**Scientist:** The binder covers a surface where a helical stretch meets several strands on a bacterial stress-response A/B barrel domain-containing protein.

The target sequence is: MMKEYIFLFALLLAGHNGFAQKATLAPGAIIHQVFFWLEHPDAMEDKAALKEGLETLNGISEVEMLVLGEPASTMVREVVVSDWDVSEIMFFGSVEDQDIYQNHPLHQAFIKEYGQLWNKVVVFDICVD

The starting minibinder, 69 residues long, is: MTELEKKIEKEVEEFAEEHKNAPPKEGLKAFFEFQDQFDEEEQQLAFSFLKEFAEKNPGLEKAFEFLFI

Predicted complex (target, then binder):
């Protein structure tokens, strides 16, 4: 009885530590990075609307992860591009999954409803080694 | 490909050529207005055909950059 509780407690701690250590992506996975410049950068409601629209893309099953962001307040350096307003970072299992995402009705609906909010967009697609 | 799909593909290509010099936001607005003539399934085809056509024709990508986000 006491031995069983100690084992269970140690398993919970090990699972927690292992879960929090590192995340790795399989080779061939895609990191889809999109940076948006808003038409009206000082309009907080437009920034919030764009983020709300981006969250709807989580309804697409091929999207394995979605992280939204804004420019970090890290050290200013000339190599740091920080004049964008909203970032979208998405993970896909493959190029094929990203193609399904790109043609998905929810993705089209997002562009249709929110596409007037930005005046510039830059995309970096990374194939994981 | 069905006869309907061939018709939509042709209409999309004609749309794309007509709007190839549009600024990105005008290209976006024009396309979704054009797409509204189709039902839901046909709208998906139109989007996919525009994307395929723009991939094959680099001069179209600026007007329709929204396809690649």
């Amino acid at each position: 009885m006491m031995k069983e509780y100690i084992f269970l407690f140690a398993l919970l701690l090990a699972g927690h530590n292992g879960f929090a250590q590192k995340a790795t992506l399989a080779p061939g996975a895609i990191i889809h990075q999109v940076f948006f410049w808003l038409e009206h950068p000082d309009a907080m409601e437009d920034k919030a609307a764009l983020k709300e629209g981006l969250e709807t893309l989580n309804g697409i099953s091929e999207v394995e992860m979605l992280v939204l962001g804004e420019p970090a307040s890290t050290m200013v350096r000339e190599v740091v591009v920080s004049d964008w307003d909203v970032s979208e970072i998405m993970f896909f299992g493959s190029v094929e999954d990203q193609d399904i995402y790109q043609n998905h009705p929810l993705h089209q609906a997002f562009i249709k409803e929110y596409g007037q909010l930005w005046n510039k967009v830059v995309v970096f697609d990374i194939c994981v080694d | 490909m069905t006869e309907l799909e061939k018709k939509i593909e042709k209409e999309v290509e004609e749309f794309a050529e007509e709007h190839k010099n549009a600024p990105p936001k005008e290209g976006l607005k024009a396309f979704f207005e054009f797409q509204d003539q189709f039902d839901e399934e046909e709208q998906q085809l139109a989007f996919s055909f525009l994307k395929e056509f723009a991939e094959k024709n680099p001069g179209l990508e600026k007007a329709f950059e929204f396809l690649f986000i």

How do they fit together?

**Colleague:** All structures and binding outcomes here are computed, not measured. On the binder's second helix, K25 and D36 form salt bridges with target E39 and K112, while L28 and F32 rest against target I111. On its third helix, Q44 meets target P105, and F47 meets target Q108 and I111. In its tail loop, F66 touches target I111, and I69 nestles against target F36, W118 and V121.

**Scientist:** In the first round, does L67K disrupt association with the target?

**Colleague:** Yes, predicted association is severely disrupted. Both side chains only graze target Q102, but the neighbouring tail loosens: F66 leaves target I111, and I69 loses its backbone hydrogen bond to target Q102. Gains elsewhere, including a salt bridge from binder K51 to target D99, apparently cannot compensate.

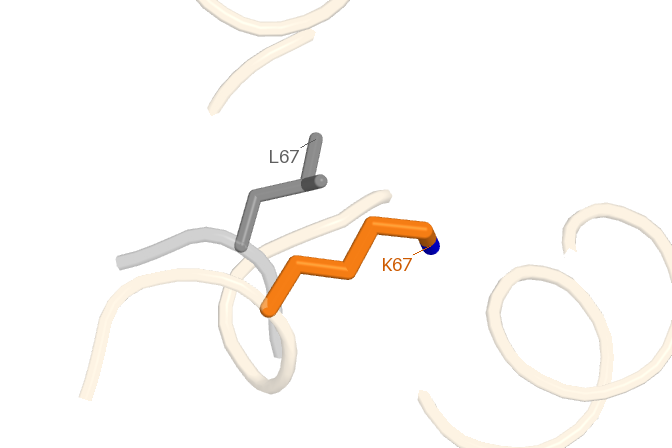
L67K is shown with the old side chain gray and the new one orange; target residues, blue in close-ups, are too distant to appear here. Throughout, dashed lines are the polar contacts of just the one model drawn; the text goes by what most predictions agree on, which may be fewer bonds.

**Scientist:** If built, would K25N beat the current lead?

**Colleague:** Probably not; it is predicted to fall short. Asparagine keeps the hydrogen bond to the target's W118 backbone, loses the one to Q116, and replaces the E39 salt bridge with a hydrogen bond. Lysine's charge and reach probably both matter.

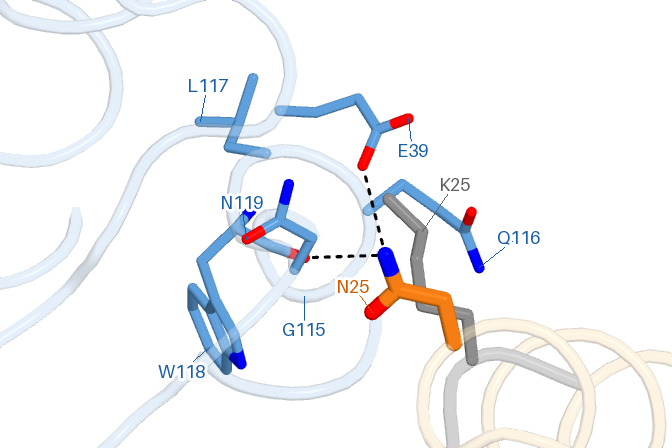
K25N is shown with target E39, Q116 and W118.

**Scientist:** Would L67R be a stronger or weaker candidate?

**Colleague:** Much weaker, the predictions suggest. This variant cannot be placed reliably on the target, so its contacts are unknown. Since lysine also fares badly, leucine may help organize the tail despite hardly touching the target.

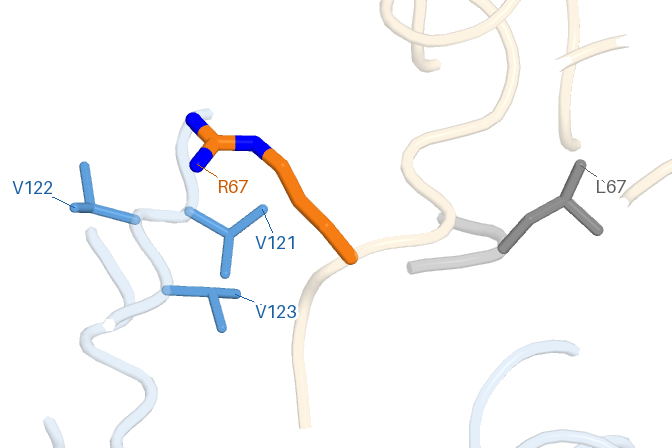
L67R is overlaid on the earlier design's pose, beside target V121, V122 and V123.

**Scientist:** Does K25T with Q44A bind less or more avidly than the current lead?

**Colleague:** Less avidly, as modelled. Threonine gives up the salt bridge to target E39 and both backbone hydrogen bonds, while alanine loses the packing against target P105. Either shortened side chain could be responsible.

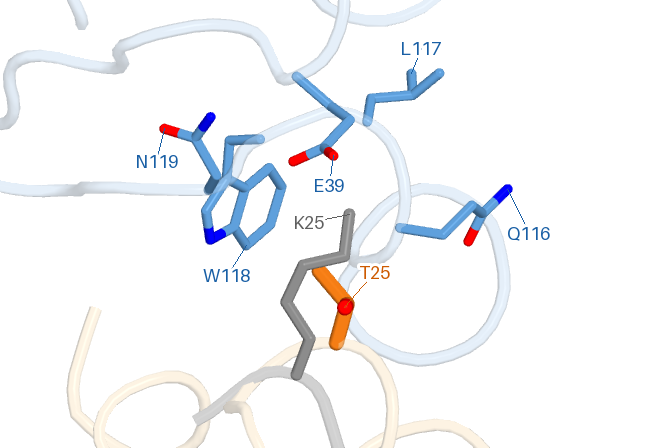
K25T is shown near target E39, Q116 and W118.

**Scientist:** Should K29T be considered a downgrade?

**Colleague:** No, it is essentially a lateral move in predicted binding. On the second helix, threonine turns a glancing contact with target Q116 into a hydrogen bond. Meanwhile, binder I69 trades backbone bonds to target Q102 and H107 for one to H32, and binder E55 approaches the similarly charged target D99. The effects may cancel, and the edit is not kept.

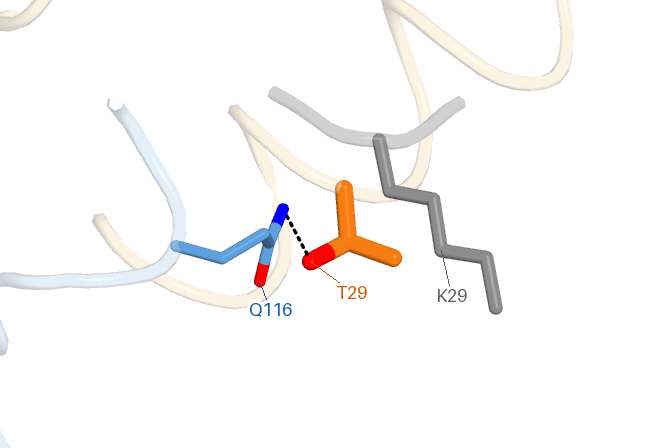
K29T is shown beside target Q116.

**Scientist:** How would you tag Q44M with F68S: better, worse or tie?

**Colleague:** A predicted tie, so neither is kept. Methionine retains the packing against target P105 and adds Q108. Binder F68 only brushes target Q102 and V123, whereas S68 makes a backbone hydrogen bond to Q102. The ring seems dispensable in this pairing, though one edit could mask the other.

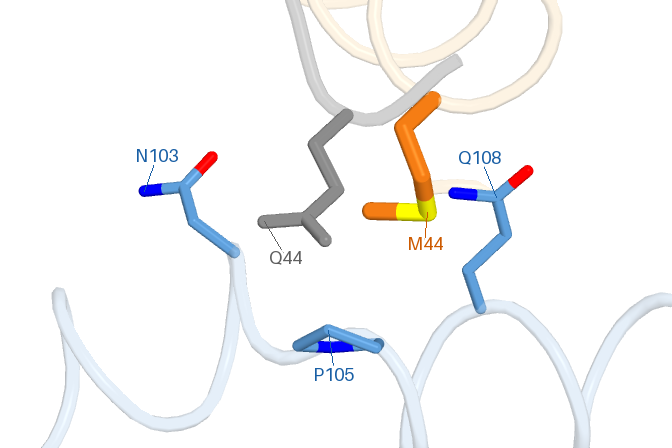
Q44M is shown with target N103, P105 and Q108.

**Scientist:** Does I69H disrupt association?

**Colleague:** Yes, association is predicted to suffer. Histidine keeps isoleucine's packing partners and backbone bonds, so those contacts do not explain it. Perhaps the greasy patch of target F36, W118 and V121 is less suited to a polar ring.

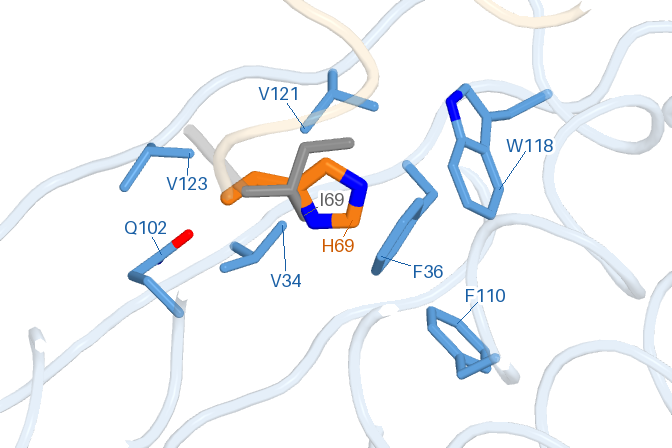
I69H is shown among target F36, Q102, W118 and V121.

**Scientist:** Assuming F66L with F68N were built, would it beat the current lead?

**Colleague:** Probably not; it is expected to fall far short. Leucine loses the packing against target I111 and only skims W118 and V121. Binder position 68 stays marginal to the interface. That points toward the lost F66 ring, although this round cannot separate the edits.

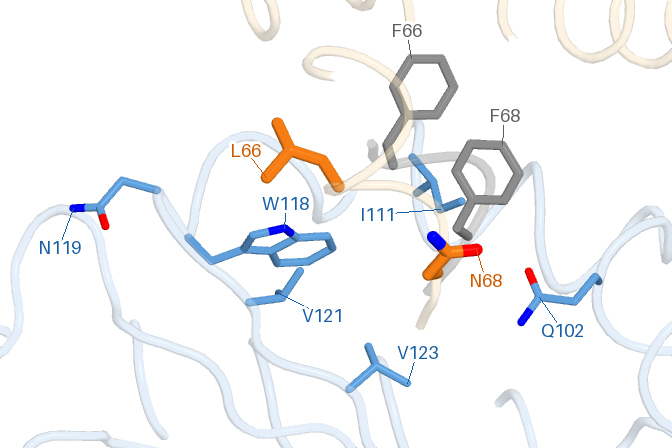
F66L and F68N are shown with target Q102, I111, W118, V121 and V123.

**Scientist:** Is L67N with F68T a stronger or weaker candidate?

**Colleague:** Far weaker, by prediction. Two hydrophobic residues that lightly touch target Q102 become polar, and no dependable binding arrangement emerges. This fits a structural role for binder L67, but F68T may contribute.

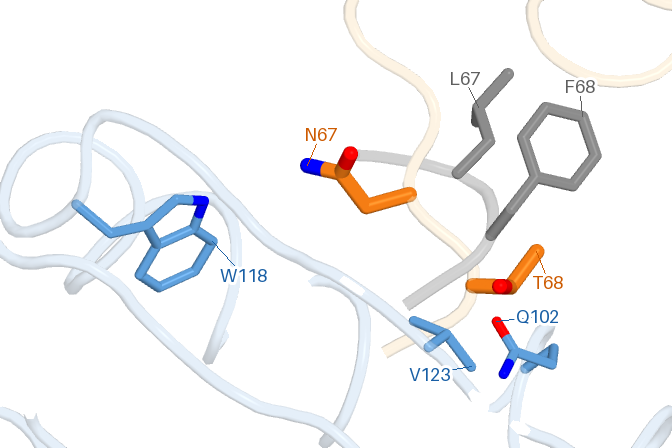
L67N and F68T are shown with target Q102, W118 and V123.

**Scientist:** Would F66Y with I69P bind less or more avidly?

**Colleague:** Less avidly, in the predictions. Tyrosine shifts from target I111 to W118, N119 and V121, and bonds to the N119 and K120 backbones. Proline keeps target F36 and W118, swaps V121 for I111, and trades the backbone bond to H107 for one to H32. These contacts offer no clear explanation; proline's rigidity might strain the tail.

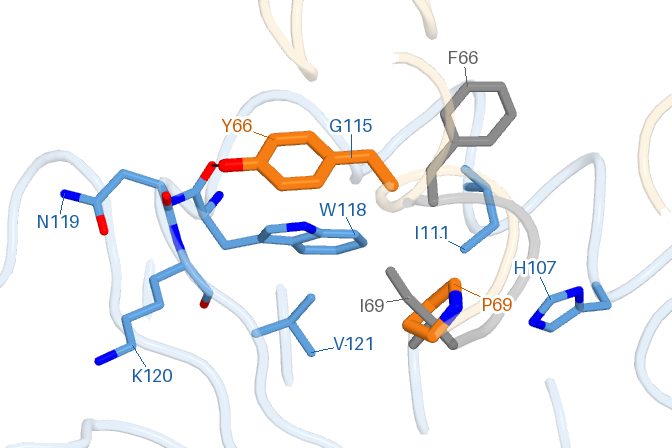
F66Y and I69P are shown with target I111, W118, N119, K120 and V121.

**Scientist:** Is F66I with I69H a downgrade from the current lead?

**Colleague:** Yes, a large predicted downgrade. Binder I66 lies against target W118 instead of I111, while H69 picks up target I111 but loses V121 and the H107 bond. The drop exceeds that for I69H alone, suggesting that removing the F66 ring adds a cost.

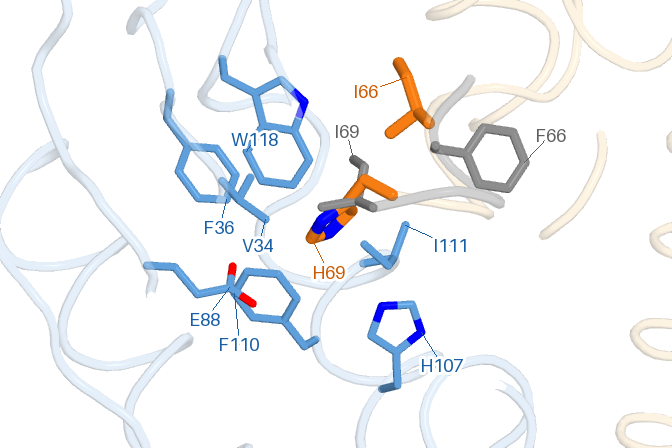
F66I and I69H are shown with target F36, H107, I111 and W118.

**Scientist:** Better, worse or tie for Q44S with F68H?

**Colleague:** Worse, as computed. Serine loses target P105 and scarcely reaches Q108, while histidine keeps phenylalanine's faint contacts. Alanine and serine at binder position 44 both appear in weaker predicted binders, and methionine in a tie, so length may matter, though none is tested alone.

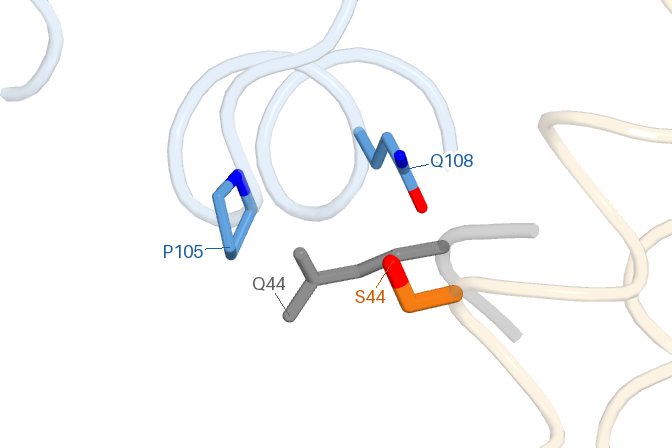
Q44S is shown beside target P105 and Q108.

**Scientist:** Does F47W disrupt association?

**Colleague:** No, predicted association is greatly promoted, and this becomes the current lead. Phenylalanine lies against target Q108 and I111. Tryptophan instead packs against N103 and Q108, and hydrogen-bonds to N103 and the Q102 backbone. Its larger ring carries an NH donor, which plausibly suits this polar stretch. Binder K51 also gains a salt bridge to target D99.

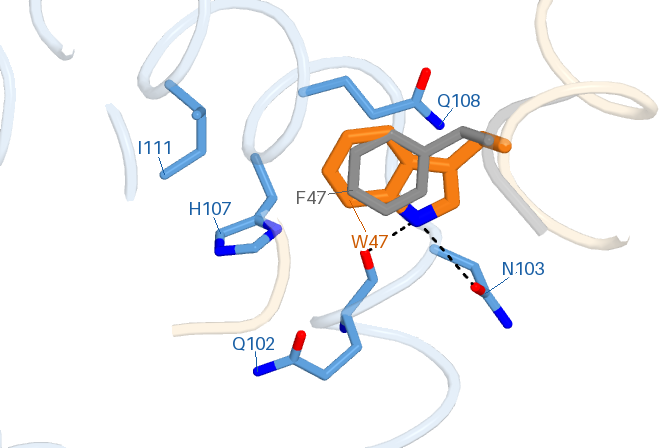
F47W is shown with target Q102, N103, Q108 and I111.

**Scientist:** If F68H and I69L were added, would that beat the current lead?

**Colleague:** Probably not; modelled binding falls far short. Binder position 68 still just grazes target Q102. Leucine, however, loses target F36 and I111 and exchanges the H107 backbone bond for one to H32. Binder K51's salt bridge also disappears. Isoleucine's shape may matter, although F68H could share the blame.

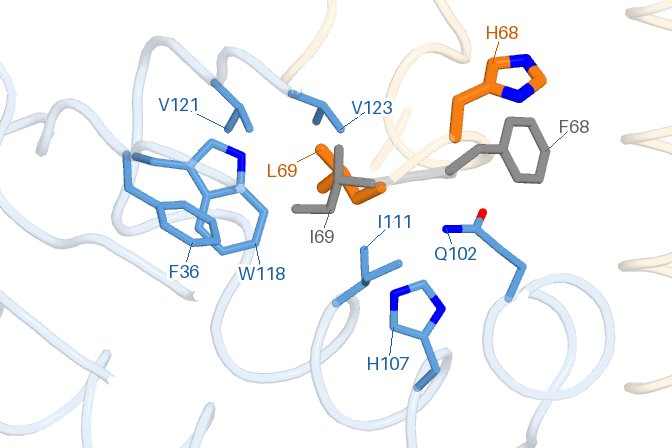
F68H and I69L are shown with target F36, Q102, I111, W118 and V121.

**Scientist:** Would Q35Y with S48N make a stronger or weaker candidate?

**Colleague:** Stronger, the predictions suggest, so both join F47W in the current lead. Tyrosine on the second helix keeps glutamine's hydrogen bond to target Q108. Asparagine on the third, like serine, hardly touches target N103. Binder L28 loses target I111, and W47 loses its bond to target N103. The contacts do not explain the gain, and neither edit can take sole credit.

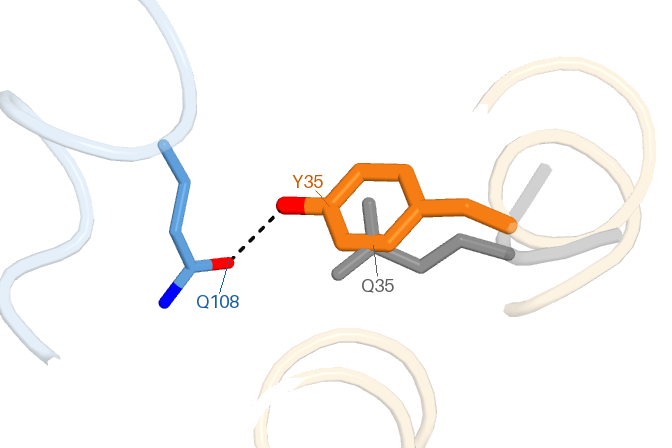
Q35Y is shown beside target Q108.

**Scientist:** Does K62R bind less or more avidly than the current lead?

**Colleague:** About equally avidly, as modelled, so it is not kept. Neither residue on the fourth helix makes lasting contact with the target. New contacts from binder K25 to target N119 and from binder F68 to target Q102 bring no evident benefit.

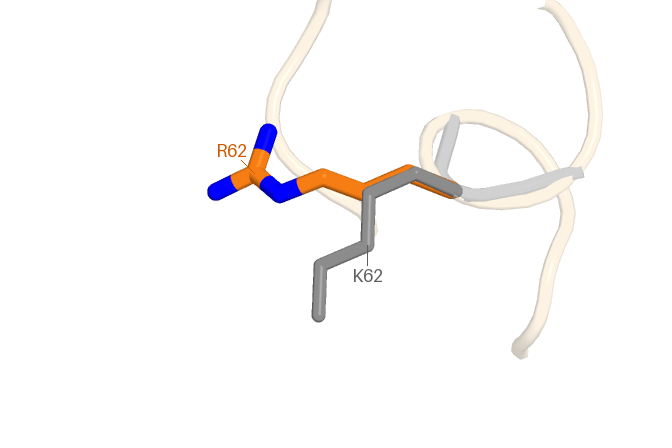
K62R is shown with no target residue near enough to draw.

**Scientist:** Which design comes out best overall?

**Colleague:** The one carrying Q35Y, F47W and S48N. It is predicted to bind far better than the start, with a confidently modelled interface.

Its sequence is: MTELEKKIEKEVEEFAEEHKNAPPKEGLKAFFEFYDQFDEEEQQLAWNFLKEFAEKNPGLEKAFEFLFI

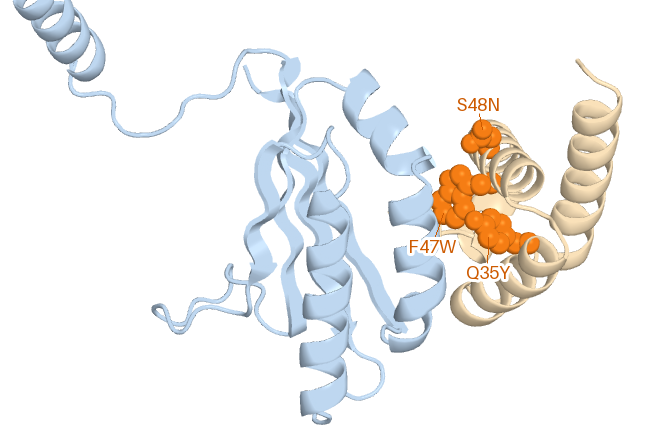
The final complex shows the target in pale blue and the binder in pale orange, with the Q35Y, F47W and S48N side chains as orange spheres.

**Scientist:** What does this target want from a binder?

**Colleague:** The predictions favor tryptophan at binder position 47, against target Q102, N103 and Q108, with Y35 and N48 added as a pair. They favor a long, positive side chain at 25 for target E39, and possibly a long one at 44. Binder L28, F32 and D36 supply packing and a salt bridge along the target's helix, though no round tests them.

In the binder's tail, they favor leucine at 67, probably an aromatic ring at 66, and isoleucine at 69 against target F36, I111, W118 and V121. They argue against shortening K25, placing a positive charge at 67, or putting a polar ring at 69.